Researcher: The target is an HTH merR-type domain-containing protein from Lewinellaceae: MAKELTKDDLKLYYSIGEVSELLGINATKIRYWDKEFTHLKPNKNSRGDRRFTKENIKQLRQIDNLLNHRKFTIEGARQEIAAQKKGGSEDKDAVVSRLLRVRRRLEGML

The starting binder is a nanobody: QVQLVESGGGLVQAEGSLRLSCLVSGDVDIIVTMGWYRQAPGKQREFVARIFYNGITNYADSVRGRFTISKDNSKKTLYLQMGSLQPEDTAVYYCRLLSFSDYWGQGTQVTVSS

Computed backbone of the complex, before any changes:
């Protein structure tokens, strides 16, 4: 009982143009973030063109949220991403995350 | 398996207004950009307006200032408010949802009479 796969089900890589269209982030900013956030590490084809996975696209969305929605500096965003990657919900980190969520809820109400 | 159903098209006189709706059904990824495209008879399909997942909008120059794209996440509906309509706006209007997959609706006809 093999599931019939569409072309989009088999798509592993997205070009920088496709990522830009999906996220509304211009290619220059995507390249800049690739340099500033070393965890992205998009693959490159033999011609040097960046190829982005779905995970890379989710990572770019996270960066956009931290920088543009939550107003982190570049360095602050790096630190936040590093803390999340360690799976590191120490009690302190969980409390801080909860407080940030509460603050955003209150801002939405006020 | 995502489906898009457009509605709100019809016949309207020049300088009139219409609001198109696009109802989204099915499970979609959290990264979703939506838009409207149109195709007049004998012409290629052209971009009209788009709203990115983060709320930023783009408009084709031909509609800027006359059309407004918006969405209502609670109703899973995309809108296109069209004002100051002209006969040149006559076309089939298509809703597009771009996530990791690319989805299109069947279209709704808009006809603007002089």
């Amino acid at each position: 009982m093999a599931k019939e796969l569409t072309k989009d089900d088999l798509k592993l890589y997205y070009s920088i143009g496709e990522v830009s269209e999906l996220l509304g982030i211009n290619a220059t900013k995507i390249r800049y973030w690739d340099k500033e956030f070393t965890h992205l590490k998009p693959n490159k084809n033999s011609r040097g063109d960046r190829r982005f996975t779905k995970e890379n696209i989710k990572q770019l969305r996270q960066i956009d949220n931290l920088l543009n929605h939550r107003k982190f500096t570049i360095e602050g965003a790096r630190q936040e991403i590093a803390a999340q990657k360690k799976g590191g919900s120490e009690d302190k980190d969980a409390v801080v995350s909860r407080l940030l969520r509460v603050r955003r809820r209150l801002e939405g109400m006020l | 398996q995502v489906q898009l159903v457009e509605s709100g098209g019809g016949l309207v006189q020049a300088e009139g207004s219409l609001r198109l709706s696009c109802l989204v059904s099915g499970d979609v990824d959290i990264i979703v950009t939506m838009g409207w495209y149109r195709q007049a008879p004998g012409k290629q399909r052209e971009f009209v307006a788009r709203i990115f997942y983060n709320g930023i909008t783009n408009y084709a120059d031909s509609v800027r200032g006359r059309f407004t794209i918006s969405k209502d996440n609670s109703k899973k509906t995309l809108y296109l408010q069209m004002g100051s309509l002209q006969p040149e706006d006559t076309a089939v209007y298509y809703c597009r949802l771009l996530s990791f997959s690319d989805y299109w609706g069947q279209g709704t006809q808009v006809t603007v009479s002089s």

What does the site look like?

Modeller: Every structure and binding outcome here is computed, with nothing measured. The site is mostly helical. Target L22, L23 and I57 form a hydrophobic patch, bordered by acidic E21 and D64, basic K54, K58 and R61, and loop residues Y14 and G24. The nanobody meets it with all three CDR loops. Numbering runs sequentially along each chain, not by an antibody scheme. Each candidate is compared with the working design, the best so far, which is initially the starting nanobody.

Researcher: Characterise the effect on binding of I30V in CDR1 with L98F, S99E and D102T in CDR3.

Modeller: Unfavourable: predicted binding suffers greatly. In the working design, binder I30 rests against target R61, and binder L98 against target E21 and L22, while the other two positions make little or no contact. The candidate has no reliable pose, and the loss cannot be assigned to one replacement.

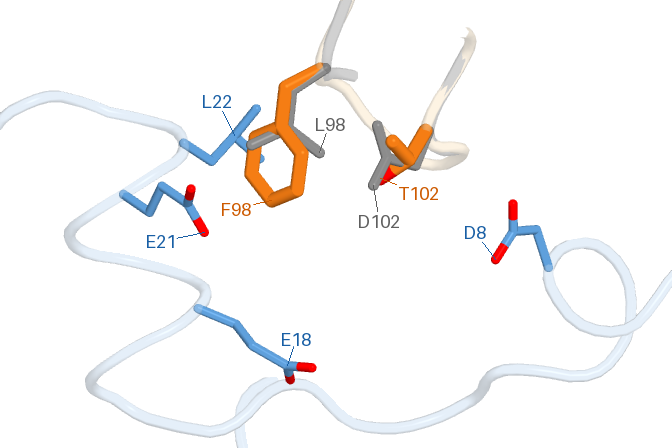
L98F and D102T laid onto the earlier pose near target D8, E18, E21 and L22, with old side chains gray, new ones orange and target residues blue. Dashes in these pictures mark polar contacts in a single prediction; the text follows the consensus of the predictions, so the two can differ.

Researcher: Is binding worse or better with L98R alone?

Modeller: Worse, by prediction. Arginine could in principle pair with target E21, but no dependable complex emerges. In this background, losing leucine's hydrophobic contact with target L22 may cost more than the charge offers.

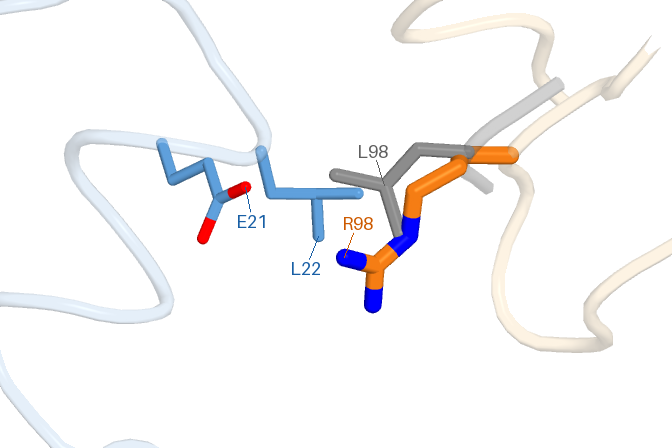
L98R beside target E21 and L22.

Researcher: What's the binding verdict on V28I in CDR1?

Modeller: Unfavourable: weaker predicted binding. Binder V28 has no lasting contact with the target, and the isoleucine version cannot be placed with confidence. The contacts don't explain this loss.

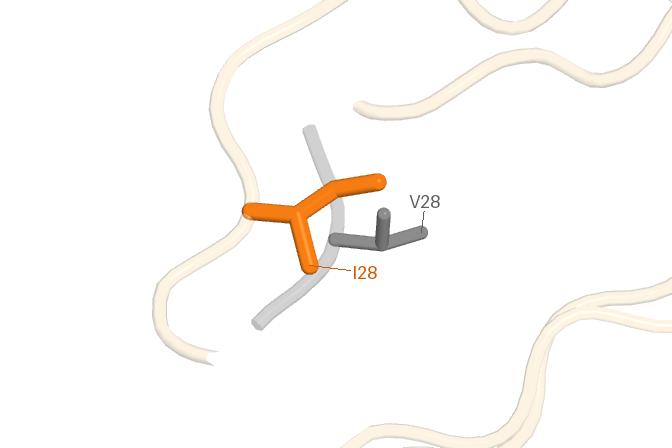
V28I, with no target residue close enough to be drawn.

Researcher: If R50S and F52L in CDR2 and S101R in CDR3 were the only differences, would binding remain the same?

Modeller: No, it would be expected to fall sharply. The candidate gives up binder R50's salt bridge to target E21 and the aromatic ring lying on target L23 and G24, while binder S101 has no steady partner to lose. Either loss could matter, but the new pose is too uncertain to tell.

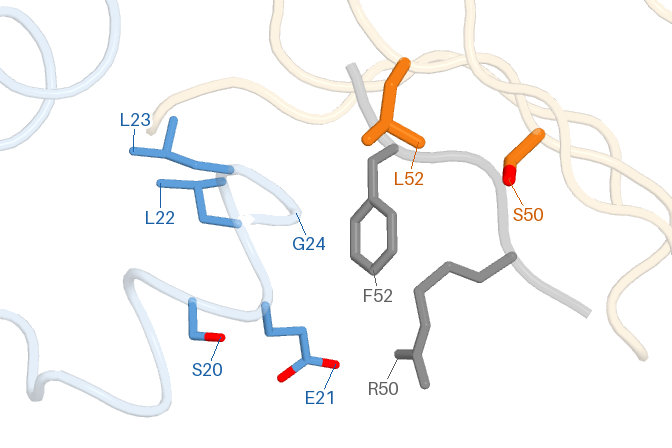
F52L and R50S beside target S20 through G24.

Researcher: Characterise the effect of I31T in CDR1 together with F52W, L98T and S101D.

Modeller: Unfavourable: modelled binding suffers badly, with no settled pose. Binder I31 normally nestles among target L22, L23, I57, K58 and R61. Small, polar threonines at binder positions 31 and 98 plausibly cover the hydrophobic patch poorly, though the bulkier tryptophan and added acid may contribute.

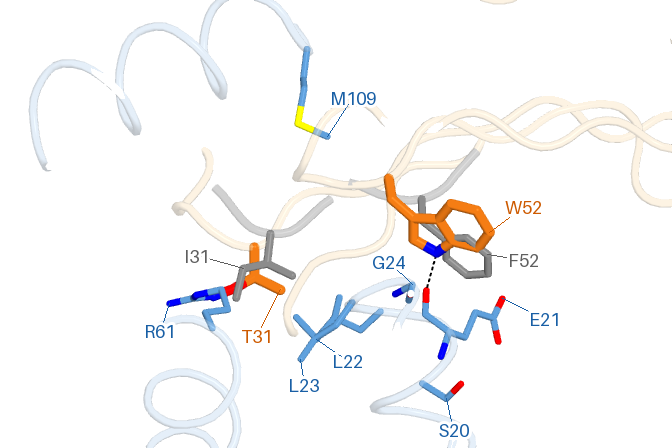
F52W and I31T with target S20 through G24, R61 and M109.

Researcher: Is binding worse or better with F100L in CDR3?

Modeller: Far worse, as predicted. Binder F100 lies against target Y14, L22, K54, I57 and K58, and its backbone hydrogen-bonds to that tyrosine. With leucine, no convincing arrangement appears. Since leucine is also hydrophobic, the ring's size and flat shape probably matter.

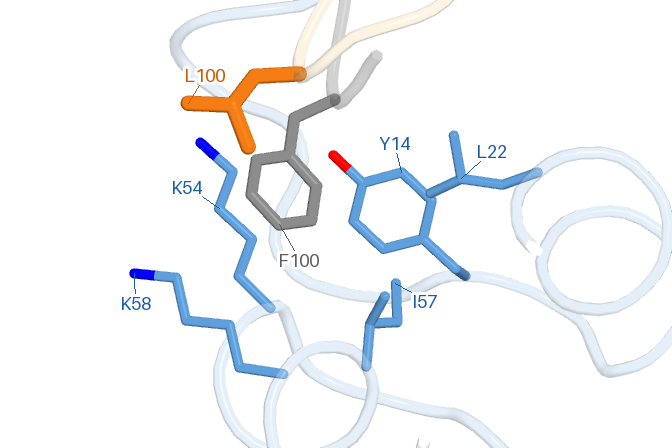
F100L laid onto the earlier pose among target Y14, L22, K54, I57 and K58.

Researcher: What's the verdict on I31W, R50Q, L98I and F100Y?

Modeller: Unfavourable: much weaker computed binding, and an unresolved pose. Glutamine lacks the charge for the salt bridge to target E21, and the other replacements reshape side chains that meet target L22. Crowding is possible, but no single cause is isolated. The starting nanobody remains the working design.

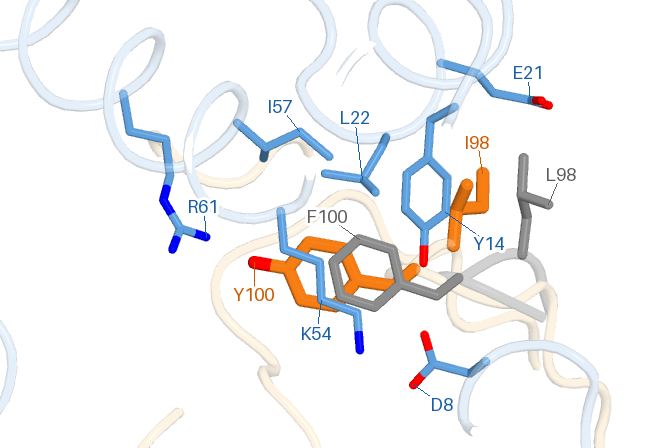
F100Y and L98I with target residues including Y14, E21, L22 and I57.

Researcher: If I30D were the only difference, would binding remain the same?

Modeller: No, it is predicted to increase. Where isoleucine simply leans on target R61, aspartate forms a salt bridge, suggesting that complementary charge suits this basic edge. Elsewhere, binder S101 gains a hydrogen bond to the backbone of target D8, and binder I31 loses touch with target L23. I30D is carried forward.

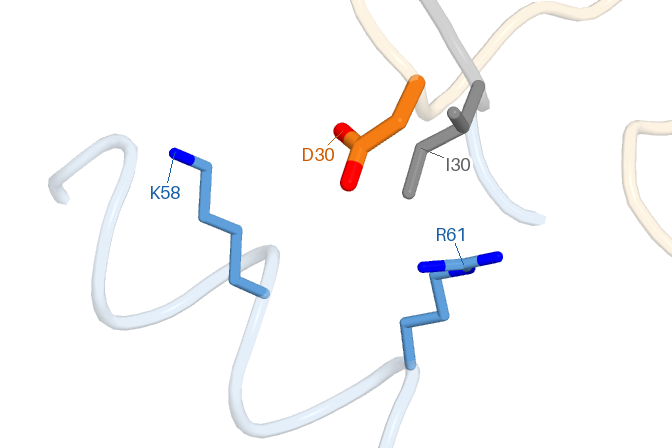
I30D beside target K58 and R61.

Researcher: Characterise the effect of S101G.

Modeller: Favourable: predicted binding improves. Binder S101 hydrogen-bonds to target D9 and the backbone of target D8, whereas glycine only grazes D8. Lost contacts don't explain a gain, though glycine's backbone freedom might let CDR3 sit more comfortably. S101G joins the working design.

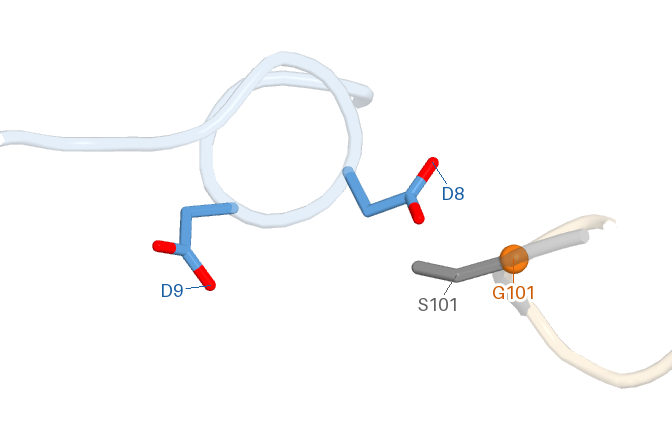
S101G beside target D8 and D9.

Researcher: Is binding worse or better with V28I, D29E and D30I, all in CDR1?

Modeller: Worse, in the prediction. Binder positions 28 and 29 have no steady target contact before or after. At position 30, the salt bridge to target R61 gives way to a glancing touch. That is a plausible cost, although V28I, earlier unfavourable alone, may share the blame.

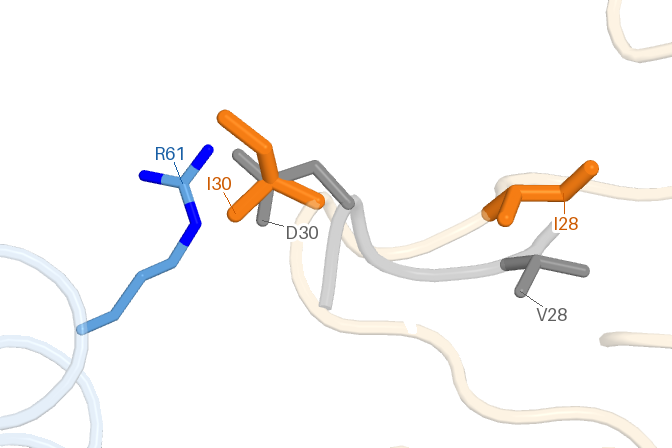
D30I and V28I with target R61.

Researcher: What's the verdict on D30I, F52Y and L98R?

Modeller: Unfavourable: far weaker predicted binding. The candidate removes the acid paired with target R61, alters the ring on target G24 and replaces the leucine against target E21 and L22. Without a trustworthy pose, what the new side chains do is unknown.

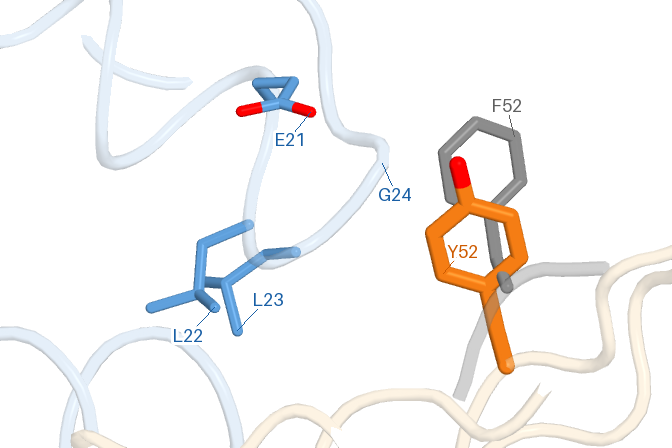
F52Y beside target E21, L22, L23 and G24.

Researcher: If D30I and V32N in CDR1, plus L98R, were the only differences, would binding remain the same?

Modeller: No, it would be expected to increase. Binder V32 has no steady contact, but N32 settles against target L22 and L23 and hydrogen-bonds to target R61. Binder R98 forms a salt bridge with target E21 while lying along L22, and binder I30 trades the aspartate's salt bridge for packing against target K58 and R61.

The neighbours adjust too. Binder D29 pairs with target K58, binder F52 reaches target L22, and binder R50 loses its bridge to target E21. Binder I31 exchanges its packing against target L22 and R61 for a backbone hydrogen bond to R61. Because D30I and L98R also appear in the previous candidate, N32 may enable this arrangement, but it is not tested alone. All three are carried forward.

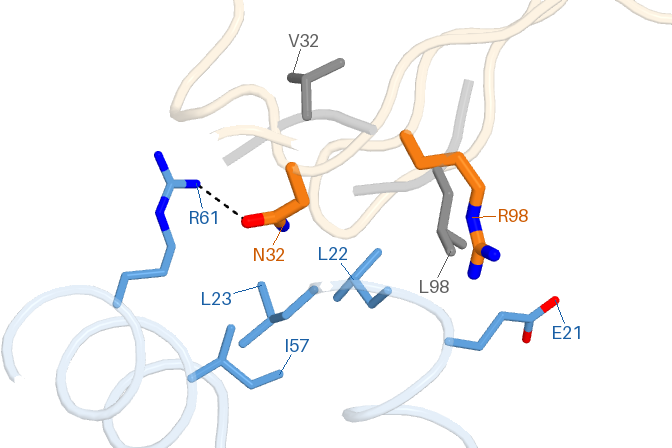
L98R and V32N with target E21, L22, L23, I57 and R61.

Researcher: Characterise the effect of D29E and T33A in CDR1 with F52Y and T57I in CDR2.

Modeller: Favourable: computed binding improves. Binder E29 keeps the salt bridge to target K58, and binder Y52 keeps the ring against target L22, L23 and G24. Alanine gives up threonine's hydrogen bond to the backbone of target L22, and binder position 57 has no steady contact either way. These contacts leave the gain unexplained. All four replacements enter the working design.

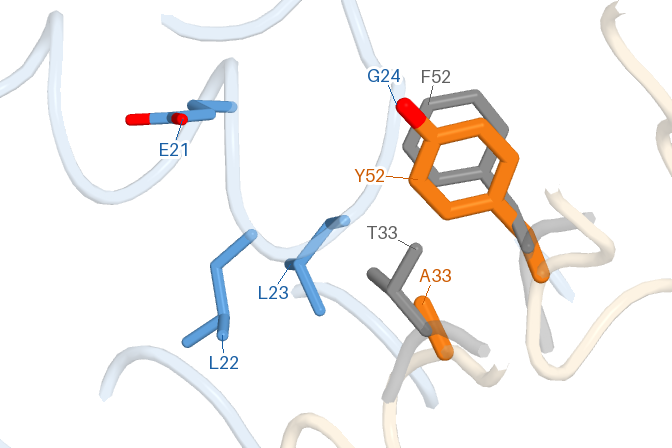
F52Y and T33A beside target E21, L22, L23 and G24.

Researcher: Is binding worse or better with the reversions A33T, R98L and G101S?

Modeller: Worse, as modelled. Binder T33 regains its hydrogen bond to the backbone of target L22, and binder S101 bonds to target D8. Binder L98 still touches target L22 but cannot form the salt bridge to E21, which pairs with binder R96 instead. Binder Y53 also loses its packing against target D64. The causes cannot be separated, but added hydrogen bonds evidently need not improve the prediction.

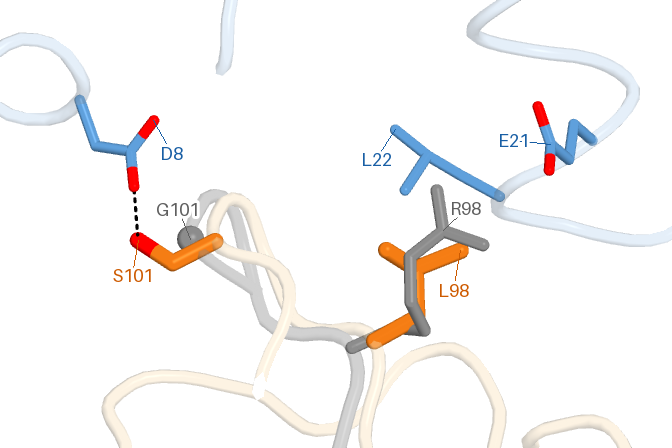
R98L and G101S with target D8, E21 and L22.

Researcher: What's the verdict on E29D, N32F, A33P and Y52G?

Modeller: Unfavourable: much weaker expected binding, with no clear placement on the target. Phenylalanine cannot make binder N32's side-chain hydrogen bond to target R61, glycine removes the ring covering target L22 through G24, and proline may distort CDR1. E29D seems the mildest change, since aspartate there pairs with target K58 in an earlier design.

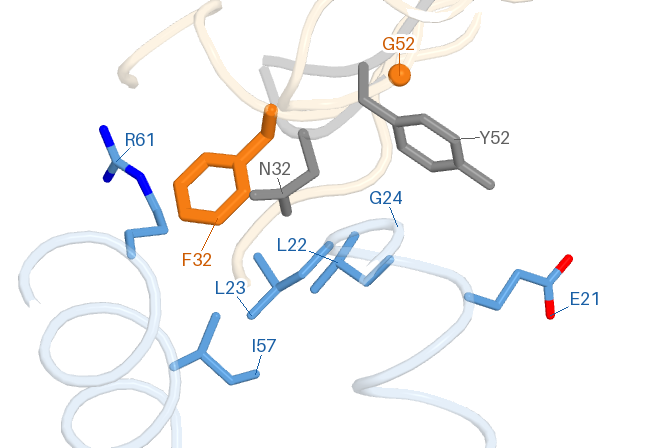
N32F and Y52G with target E21 through G24, I57 and R61.

Researcher: If I31E, Y52T, Y53Q and D102R were the only differences, would binding remain the same?

Modeller: No, it is predicted to drop steeply, and the pose becomes uncertain. Both CDR2 rings disappear: binder Y52 from target L22 through G24, and binder Y53 from target L23, R61 and D64. That loss of broad contact is a plausible cause. However, the candidate also puts an acid at binder position 31, whose backbone bonds to target R61, and reverses a charge near target D8.

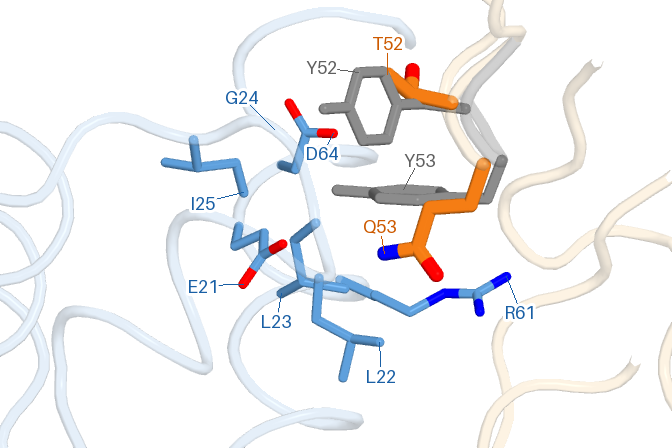
Y53Q and Y52T laid onto the earlier pose beside target E21 through I25, R61 and D64.

Researcher: Characterise the effect of Y53F.

Modeller: Neutral: predicted binding is essentially unaltered. Phenylalanine loses the hydrogen bond to target D64 but still lies against target L23, R61 and D64, and also touches I25. The ring therefore seems to matter more than its hydroxyl. The working design keeps Y53.

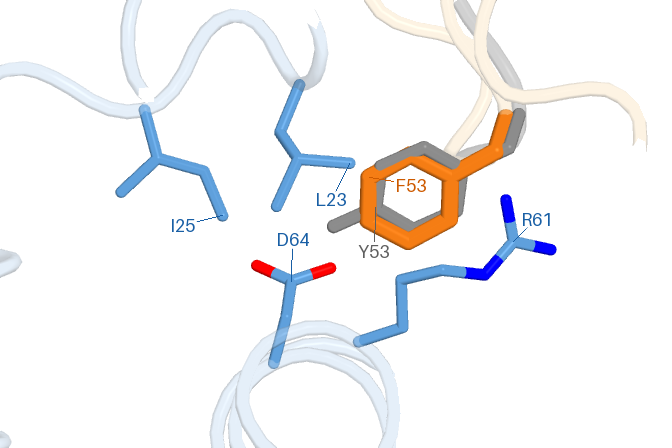
Y53F among target L23, I25, R61 and D64.

Researcher: Which design is best overall?

Modeller: The one carrying D29E, V32N, T33A, F52Y, T57I, L98R and S101G, with position 30 back at isoleucine. Its predicted binding is far better than the starting nanobody's, and its interface is modelled with confidence.

Its sequence is: QVQLVESGGGLVQAEGSLRLSCLVSGDVEIINAMGWYRQAPGKQREFVARIYYNGIINYADSVRGRFTISKDNSKKTLYLQMGSLQPEDTAVYYCRLRSFGDYWGQGTQVTVSS

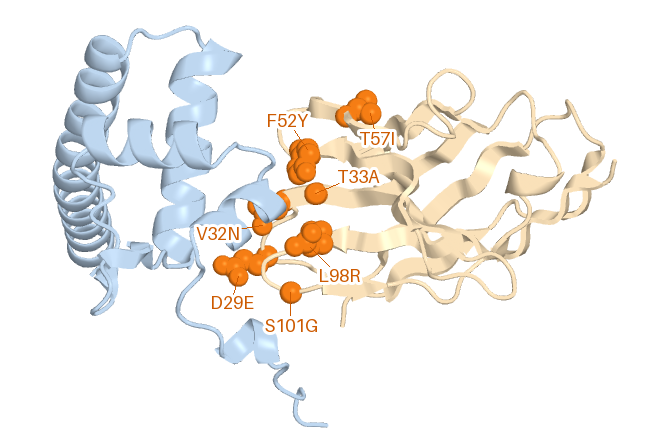
The whole final complex, with the target pale blue, the binder pale orange and side chains that differ from the start as orange spheres.

Researcher: What does this target want from a binder?

Modeller: The predictions favour aromatic cover for the hydrophobic patch, with matching polar groups around it. Binder positions 52 and 53 suit rings over target L22, L23, G24 and R61, with tyrosine or phenylalanine serving about equally at 53. Binder position 100 favours phenylalanine against target K54, I57 and K58.

Around that core, the best design places an acid at binder 29 against target K58 and arginine at binder 98 against target E21, while binder N54 hydrogen-bonds to target D64. Target R61 is also held by binder I30, the backbone of I31 and N32. These preferences depend on context: R98 features in a gain only alongside N32, and aspartate at 30 helps in the earlier arrangement. Glycine is favoured over serine at binder 101.

The predictions argue against leucine at binder 100, isoleucine at 28, and combinations that strip the CDR2 rings or replace I31, although those combinations leave each replacement's share of the loss uncertain.